# Editing a nanobody against an Orientia tsutsugamushi TPR repeat protein

The nanobody covers a largely helical surface of a TPR repeat family protein from Orientia tsutsugamushi, where hydrophobic side chains lie beside a polar loop. All structures and binding effects here are computed predictions, not experimental findings.

Target sequence: MAVAYYAKGISLCELWQHQKAIKHYGAAIQYNPNDADFYISKGISLYELGQHQEAIDLFRNWLR

Starting nanobody: QVQLQESGGGLVQPGGSLRLSCAASGFTLSTDHMSWVRQAPGEGREWVSTIARGTGRAYYADSVEGRFTIARDNVKNTLYLLMDSLKSDDTAVYYCARVSGSGDEPGKTYWGQGTQVTVSS

The two are predicted to dock like this:
């Protein structure tokens, strides 16, 4: 389940739809909150949208 | 086996420059998100920079934007951090980090041993 949400987020990123990608990455995190790749991928999309503080918070979760 | 080995740290004066290297083996750099993370004495780990898998787009913490450059050399399978205009606040152990998207332990973070950067007058 988490991998499917993550794969959709990746596809949306490739289409430059970062706002939608964030939603799917968020769903992936809810199903598997221990996968660092989900946090980094979501943080990257947030950074692309200019939402730097939210991205930093996610990176902090990765680093913790 | 996945291995990451940092080098290039040292003592430098404020305003100076350093290039850190992270030699990678057991995986191809471009297939994973690759990051630099630093830790100053008595502090938690701080994200510095990430180069995204696939696209190779680079992202930087606000505190280093415009001064640091992350790069990868896929021929040498080596990640770099070029640091310019160094300040005392940049003093830390710098770690290369790989986050696996696949392989034996998907989603796991792999760390190098770290390299010390000291900026002191």
């Amino acid at each position: 389940m988490a991998v499917a949400y993550y794969a959709k987020g990746i596809s949306l990123c490739e289409l430059w739809q970062h706002q939608k990608a964030i939603k799917h990455y968020g769903a992936a995190i809810q199903y598997n909150p221990n996968d660092a790749d989900f946090y980094i991928s979501k943080g990257i999309s947030l950074y692309e949208l200019g939402q730097h503080q939210e991205a930093i918070d996610l990176f902090r979760n990765w680093l913790r | 086996q996945v291995q990451l080995q940092e080098s290039g740290g040292g003592l430098v004066q404020p305003g100076g420059s350093l290039r850190l290297s992270c030699a990678a083996s057991g995986f191809t750099l471009s297939t994973d998100h690759m990051s630099w993370v630093r830790q100053a004495p008595g502090e938690g780990r701080e994200w510095v920079s990430t180069i995204a898998r696939g696209t190779g787009r680079a992202y930087y913490a606000d505190s280093v934007e415009g001064r640091f450059t992350i790069a990868r050399d896929n021929v040498k399978n080596t990640l770099y951090l070029l640091m310019d205009s160094l300040k005392s606040d940049d003093t830390a152990v710098y770690y290369c980090a790989r986050v696996s998207g696949s392989g034996d332990e998907p989603g796991k973070t792999y760390w190098g041993q770290g390299t010390q950067v000291t900026v002191s007058s």

Numbering runs sequentially along each chain, without an antibody scheme. Residues belong to the binder unless marked as the target's. Each design is built from and compared with the reference, the best design so far.

## p.Ser100Thr and p.Pro106Asn

In CDR3, Ser100 grazes target Asp37 and Pro106 grazes target Asp35. How do these edits affect the bound state?

It is predicted to be stabilised, and both edits are kept. Asn106 hydrogen-bonds to target Asn32 and rests against target Asp35, while Ser102 gains contacts with target Tyr6 and Asp35. An amide plausibly suits this polar loop, though neither edit is tested alone.

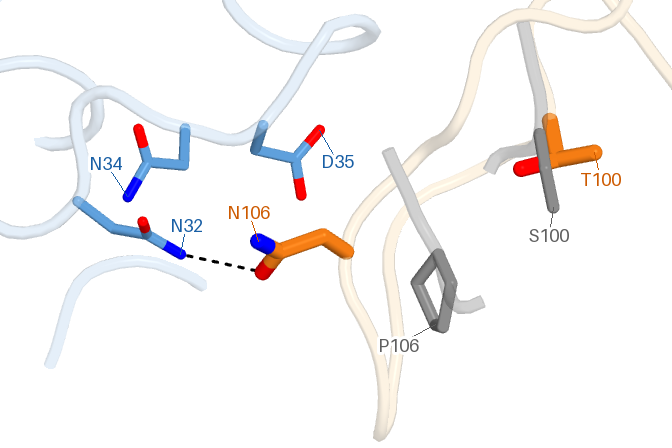
Edits p.Ser100Thr and p.Pro106Asn, with old side chains gray, new ones orange, and target Asn32, Asn34 and Asp35 blue. Throughout, dashed lines are the polar contacts of just the one model drawn; the text follows the consensus of the predictions, so the two can differ.

## p.Asn106Arg and p.Gly107Pro

Asn106 hydrogen-bonds to target Asn32, and Gly107's backbone to target Asp35 and Ala36. Do these edits make the binder stickier?

No, it is predicted to be far less sticky, and no reliable pose emerges. Proline lacks a backbone amide hydrogen and could disrupt that bonding, but arginine may contribute too.

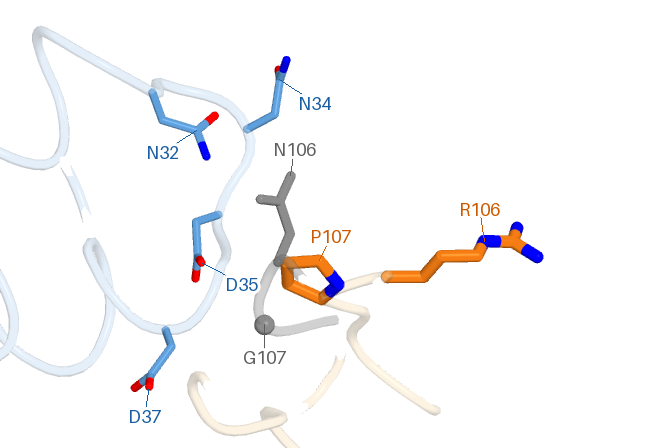
Edits p.Asn106Arg and p.Gly107Pro laid onto the earlier pose, with target Asn32 and Asp35.

## p.Arg53Gln and p.Thr109Arg

Arg53 in CDR2 forms a salt bridge with target Asp37 and bonds to target Tyr6; Thr109 in CDR3 bonds to and leans against target Trp62. Is replacing them a good idea for binding?

A bad one: predicted binding drops sharply. The binder cannot be placed reliably, so lost charge pairing and crowding at target Trp62 remain guesses.

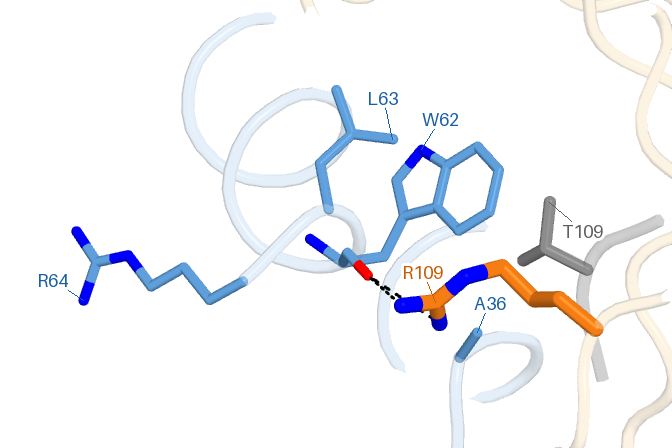
Edit p.Thr109Arg with target Ala36, Trp62 and Leu63.

## p.Ser35Gly and p.Gly107His

Ser35 in CDR1 lies against target Trp62, and Gly107 bonds to target Asp35 and Ala36. Does the target get a stronger partner?

No, a much weaker one is predicted. His107 keeps the backbone bonds and adds contacts, but Gly35 hardly reaches target Trp62, and Ser102 loses target Tyr6 and Asp35. Histidine may compete with Ser102 for that space.

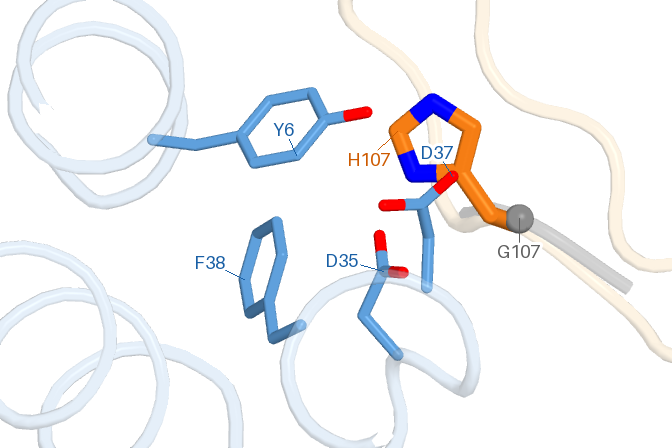
Edit p.Gly107His with target Tyr6, Asp35 and Asp37.

## p.Ser102Ala

Ser102 in CDR3 touches target Tyr6 and Phe38 and hydrogen-bonds to target Asp35 and Asp37. What does alanine do to the bound state?

The modelled complex is destabilised. Ala102 retains the backbone bond to target Asp37 but loses the side-chain bonds, suggesting that the hydroxyl matters beside these carboxylates.

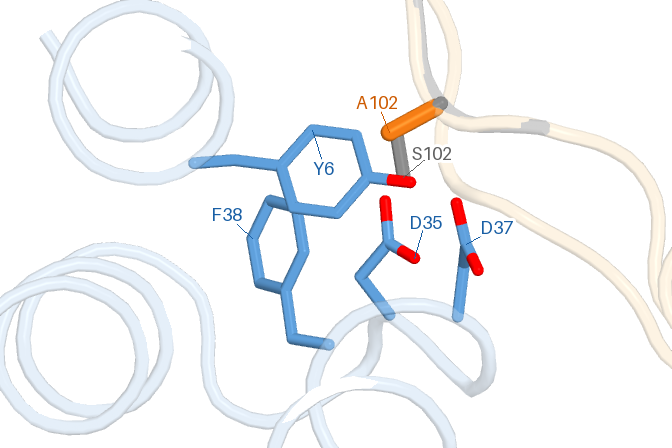
Edit p.Ser102Ala with target Tyr6, Asp35, Asp37 and Phe38.

## p.Val99Ala

Val99 in CDR3 nestles among target Ala36, Asp37, Ile40 and Trp62. Is the binder stickier with alanine?

No, far less sticky in the prediction, with no dependable pose. Trimming the valine probably leaves a gap in a largely hydrophobic patch.

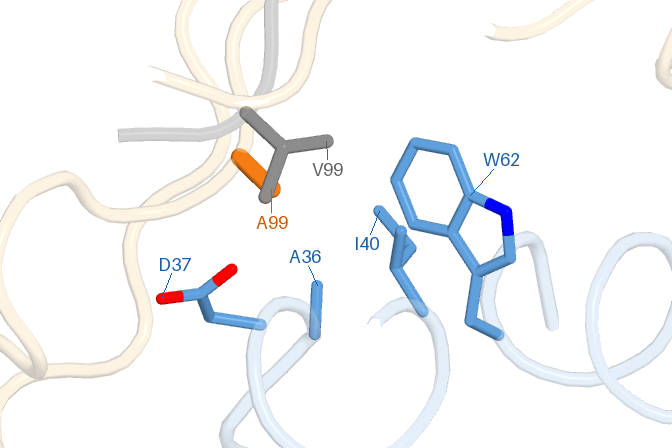
Edit p.Val99Ala with target Ala36, Asp37, Ile40 and Trp62.

## p.Thr50Glu and p.Glu105Ala

Thr50 in CDR2 skims target Ile40 and Ile44, and Glu105 in CDR3 skims target Asp35. Good idea or bad idea for binding?

Bad idea; computed affinity falls steeply. Glu50 meets target Ile40 and Ala105's backbone bonds to target Asn32, but framework contacts with target Tyr47 and His52 are lost. A charge against isoleucine is a likely cost, though the edits are not separated.

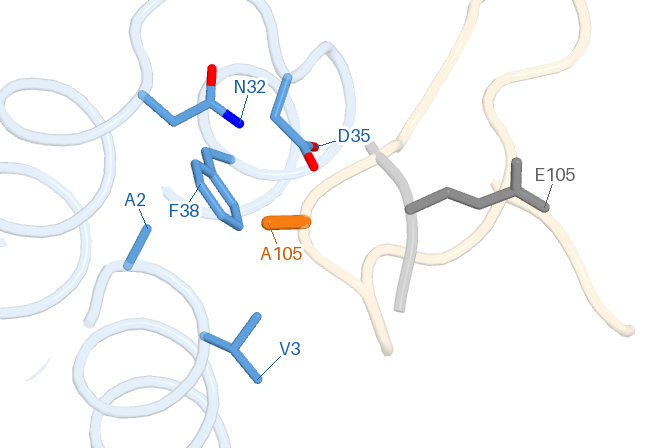
Edit p.Glu105Ala with target Asn32 and Asp35, the old binder laid onto the new pose.

## p.Gly107Asn

Gly107 holds target Asp35 and Ala36 through its backbone. Does asparagine give the target a stronger partner than the reference?

No, the predicted partner is far weaker. Asn107 bonds to target Asp35, but the backbone bonds disappear and Asn106 loses its contacts. This isolated edit suggests that the loop needs glycine's small size or conformational freedom.

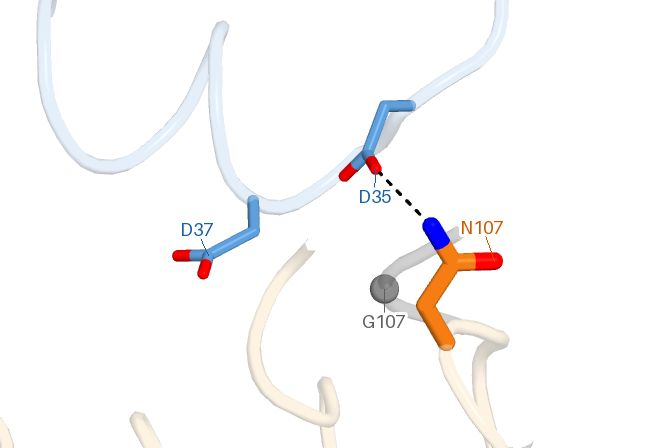
Edit p.Gly107Asn with target Asp35 and Asp37.

## p.Arg53Ser and p.Gly107Ala

Arg53 engages target Tyr6 and Asp37, while Gly107 pairs with the backbone of target Ala36. How does the bound state respond?

It is predicted to be greatly destabilised, with no trustworthy pose. Removing the positive charge, restricting the loop, or both could be responsible.

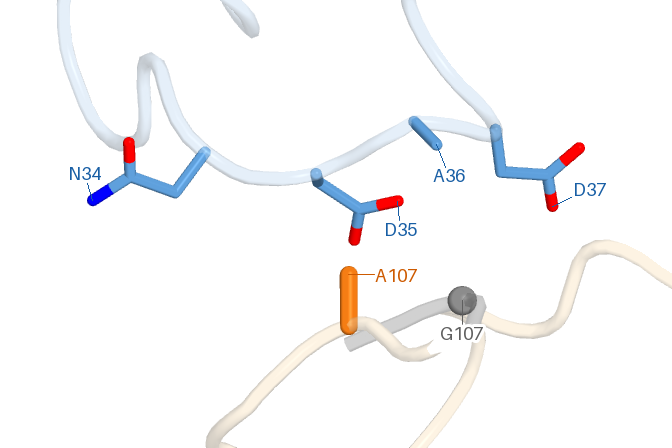
Edit p.Gly107Ala with target Asp35, Ala36 and Asp37.

## p.Thr50Leu

Thr50 only just reaches target Ile40 and Ile44. Does leucine make this binder stickier?

Yes, it is predicted to be stickier, and Leu50 joins the reference. It packs against both isoleucines, although His33 loses target Ile44 and Ser35 loses target Trp62. A longer, nonpolar side chain appears to suit this helix face.

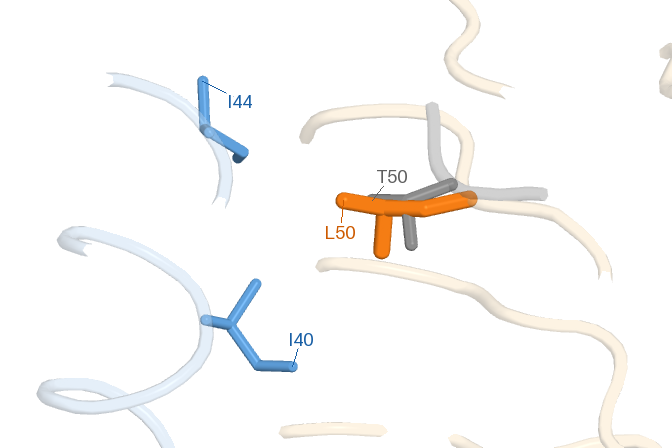
Edit p.Thr50Leu with target Ile40 and Ile44.

## p.Leu50Thr and p.Asn106Pro

Leu50 covers target Ile40 and Ile44, and Asn106 contacts target Asn32 and Asp35. Is restoring the starting residues a good idea?

A bad one; expected binding drops. Thr50 makes only glancing contact, and Pro106 touches target Asp35 without bonding to target Asn32. This fits leucine's earlier benefit but does not isolate asparagine's.

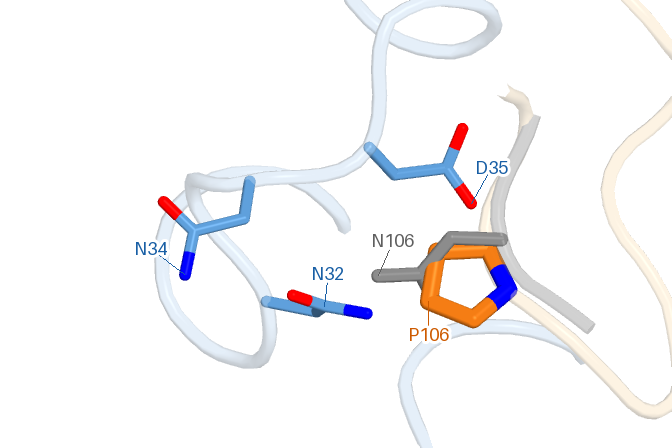
Edit p.Asn106Pro with target Asn32, Asn34 and Asp35.

## p.His33Tyr and p.Thr100Gly

His33 in CDR1 rests on target Ile40, and Thr100 brushes target Asp37. Do these edits offer the target a stronger partner?

No, a far weaker one, as modelled. The pose shifts: Tyr33 reaches target Ile44, Tyr47 and Glu48, while Leu50 leaves target Ile40. The larger ring may displace the binder, or Gly100 may loosen CDR3.

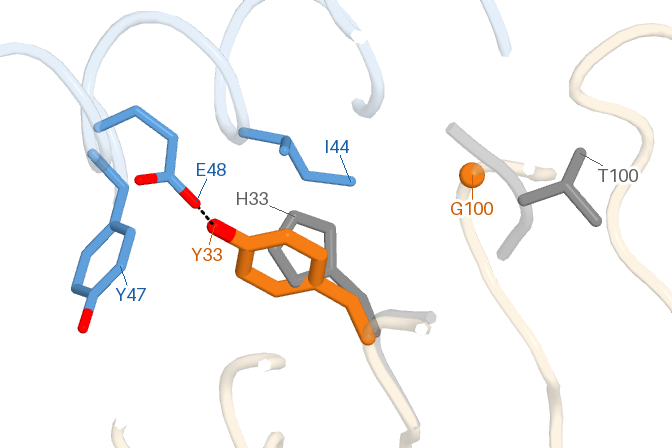
Edits p.His33Tyr and p.Thr100Gly with target Ile44, Tyr47 and Glu48, the old binder laid onto the new pose.

## p.Leu50Ile and p.Gly107Asn

Leu50 sits against target Ile40 and Ile44; Gly107 bonds to target Asp35 and Ala36. What is the impact on the bound state?

The computed complex is strongly destabilised. Ile50 trades target Ile44 for target Phe59, and Asn107 makes no lasting contact. Asn107 is already unfavourable alone, so isoleucine's effect remains unclear.

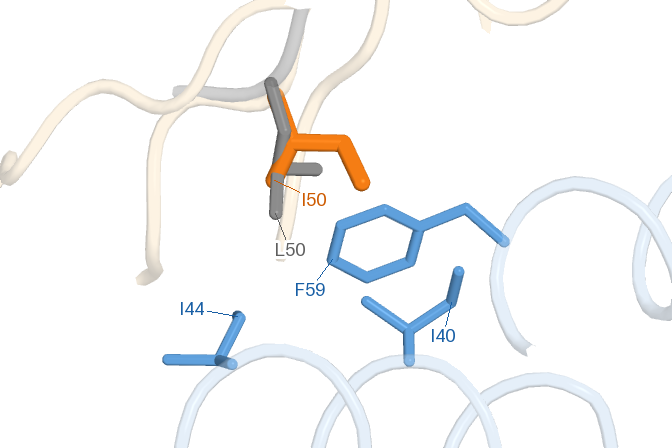
Edit p.Leu50Ile with target Ile40, Ile44 and Phe59.

## p.Glu105Arg and p.Gly107Asp

Glu105 lightly touches target Asp35, to which Gly107's backbone bonds. Is this design stickier?

No, it is expected to be much less sticky. Arg105 finds no stable partner, and Asp107 loses the backbone bonds while sitting close to target Asp35. Charge repulsion probably adds to the cost of replacing glycine.

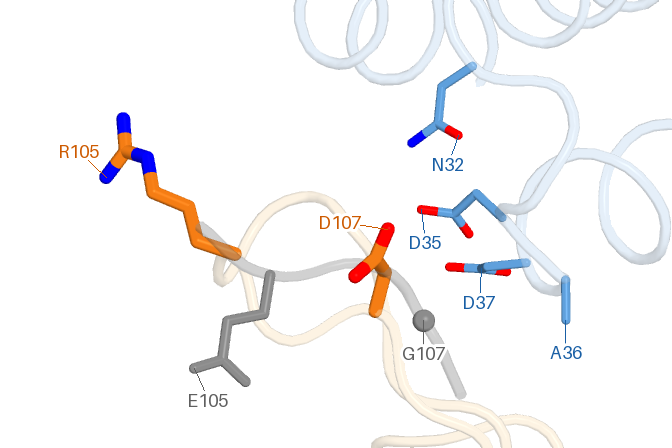
Edits p.Glu105Arg and p.Gly107Asp with target Asn32, Asp35 and Ala36.

## p.Ala52Asn and p.Gly54Arg

In CDR2, Ala52 grazes target Ile44 and Gly54 has no consistent contact. Good or bad for binding?

Good: predicted affinity rises, and both edits are kept. Asn52 packs against target Ile44, while Arg54 bonds to target Tyr6 and Ser41 and lies against target Ile10. Arg53 gives up target Tyr6 and Asp37, so the new contacts apparently outweigh that loss. Neither edit can be credited alone.

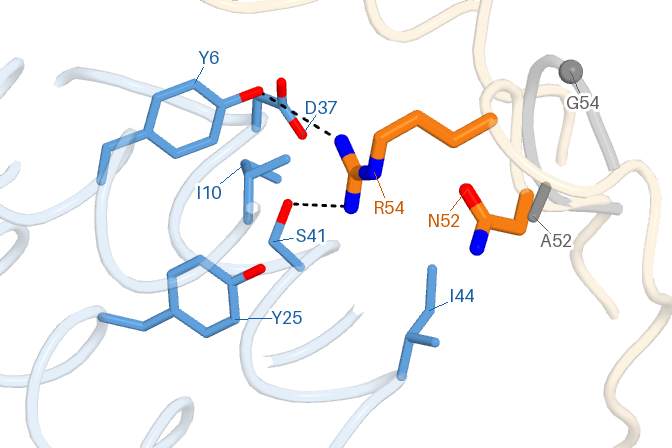
Edits p.Ala52Asn and p.Gly54Arg with target Tyr6, Ile10, Ser41 and Ile44.

## p.Gly101Lys and p.Gly107Ala

In CDR3, Gly101 brushes target Asp37 and Gly107 bonds to target Asp35 and Ala36. Does the target gain a stronger partner than the reference?

No, a weaker one is predicted. Ala107 keeps the backbone bonds and Lys101 makes only light contact, but Arg54 loses its bonds to target Tyr6 and Ser41. Either added side chain might disturb that arrangement.

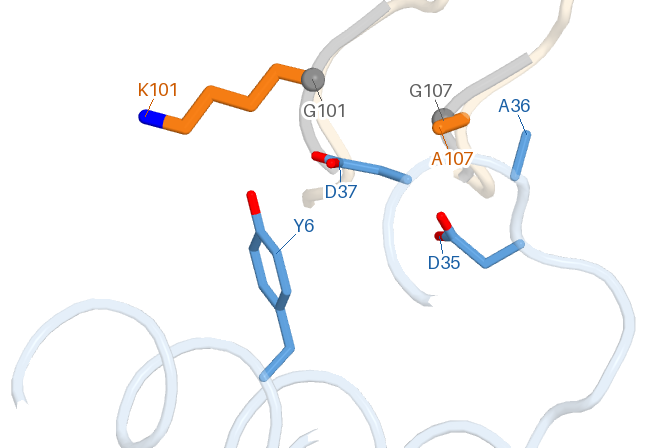
Edits p.Gly101Lys and p.Gly107Ala with target Tyr6, Asp35, Ala36 and Asp37.

## The design with p.Thr50Leu, p.Ala52Asn, p.Gly54Arg, p.Ser100Thr and p.Pro106Asn

The best design overall carries these five edits. It is predicted to bind far better than the start, with a confidently modelled interface.

Final sequence: QVQLQESGGGLVQPGGSLRLSCAASGFTLSTDHMSWVRQAPGEGREWVSLINRRTGRAYYADSVEGRFTIARDNVKNTLYLLMDSLKSDDTAVYYCARVTGSGDENGKTYWGQGTQVTVSS

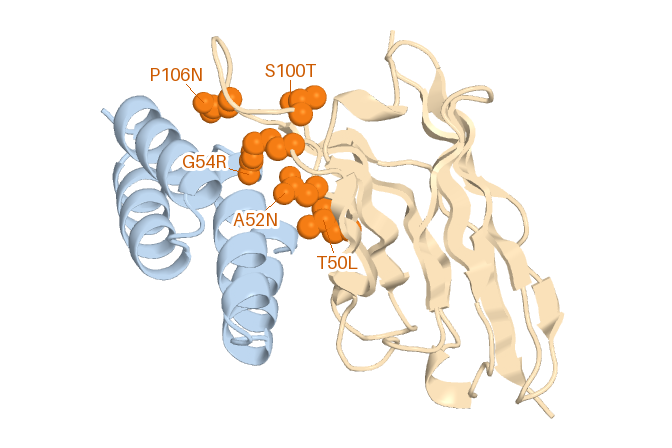
The whole final complex, with the target pale blue, the binder pale orange and the changed side chains as orange spheres.

## What this target wants

The predictions favour nonpolar packing on the target's helices: leucine at binder position 50 against target Ile40 and Ile44, and valine at 99 against target Ile40 and Trp62. Framework Val37, Trp47, Tyr59 and Trp111 extend this cover but are never edited.

Around target Asp35, they favour serine's hydroxyl at binder position 102 and glycine at 107. Amides at 52 and 106 and a long hydrogen-bond donor, arginine, at 54 also appear suitable, on evidence from paired edits only.

The predictions argue against shrinking Val99, removing Ser102's hydroxyl or replacing Gly107, and more tentatively against an acid at 50, a larger ring at 33 or arginine at 109. Added contacts alone do not ensure better predicted binding, so check what neighbouring residues lose.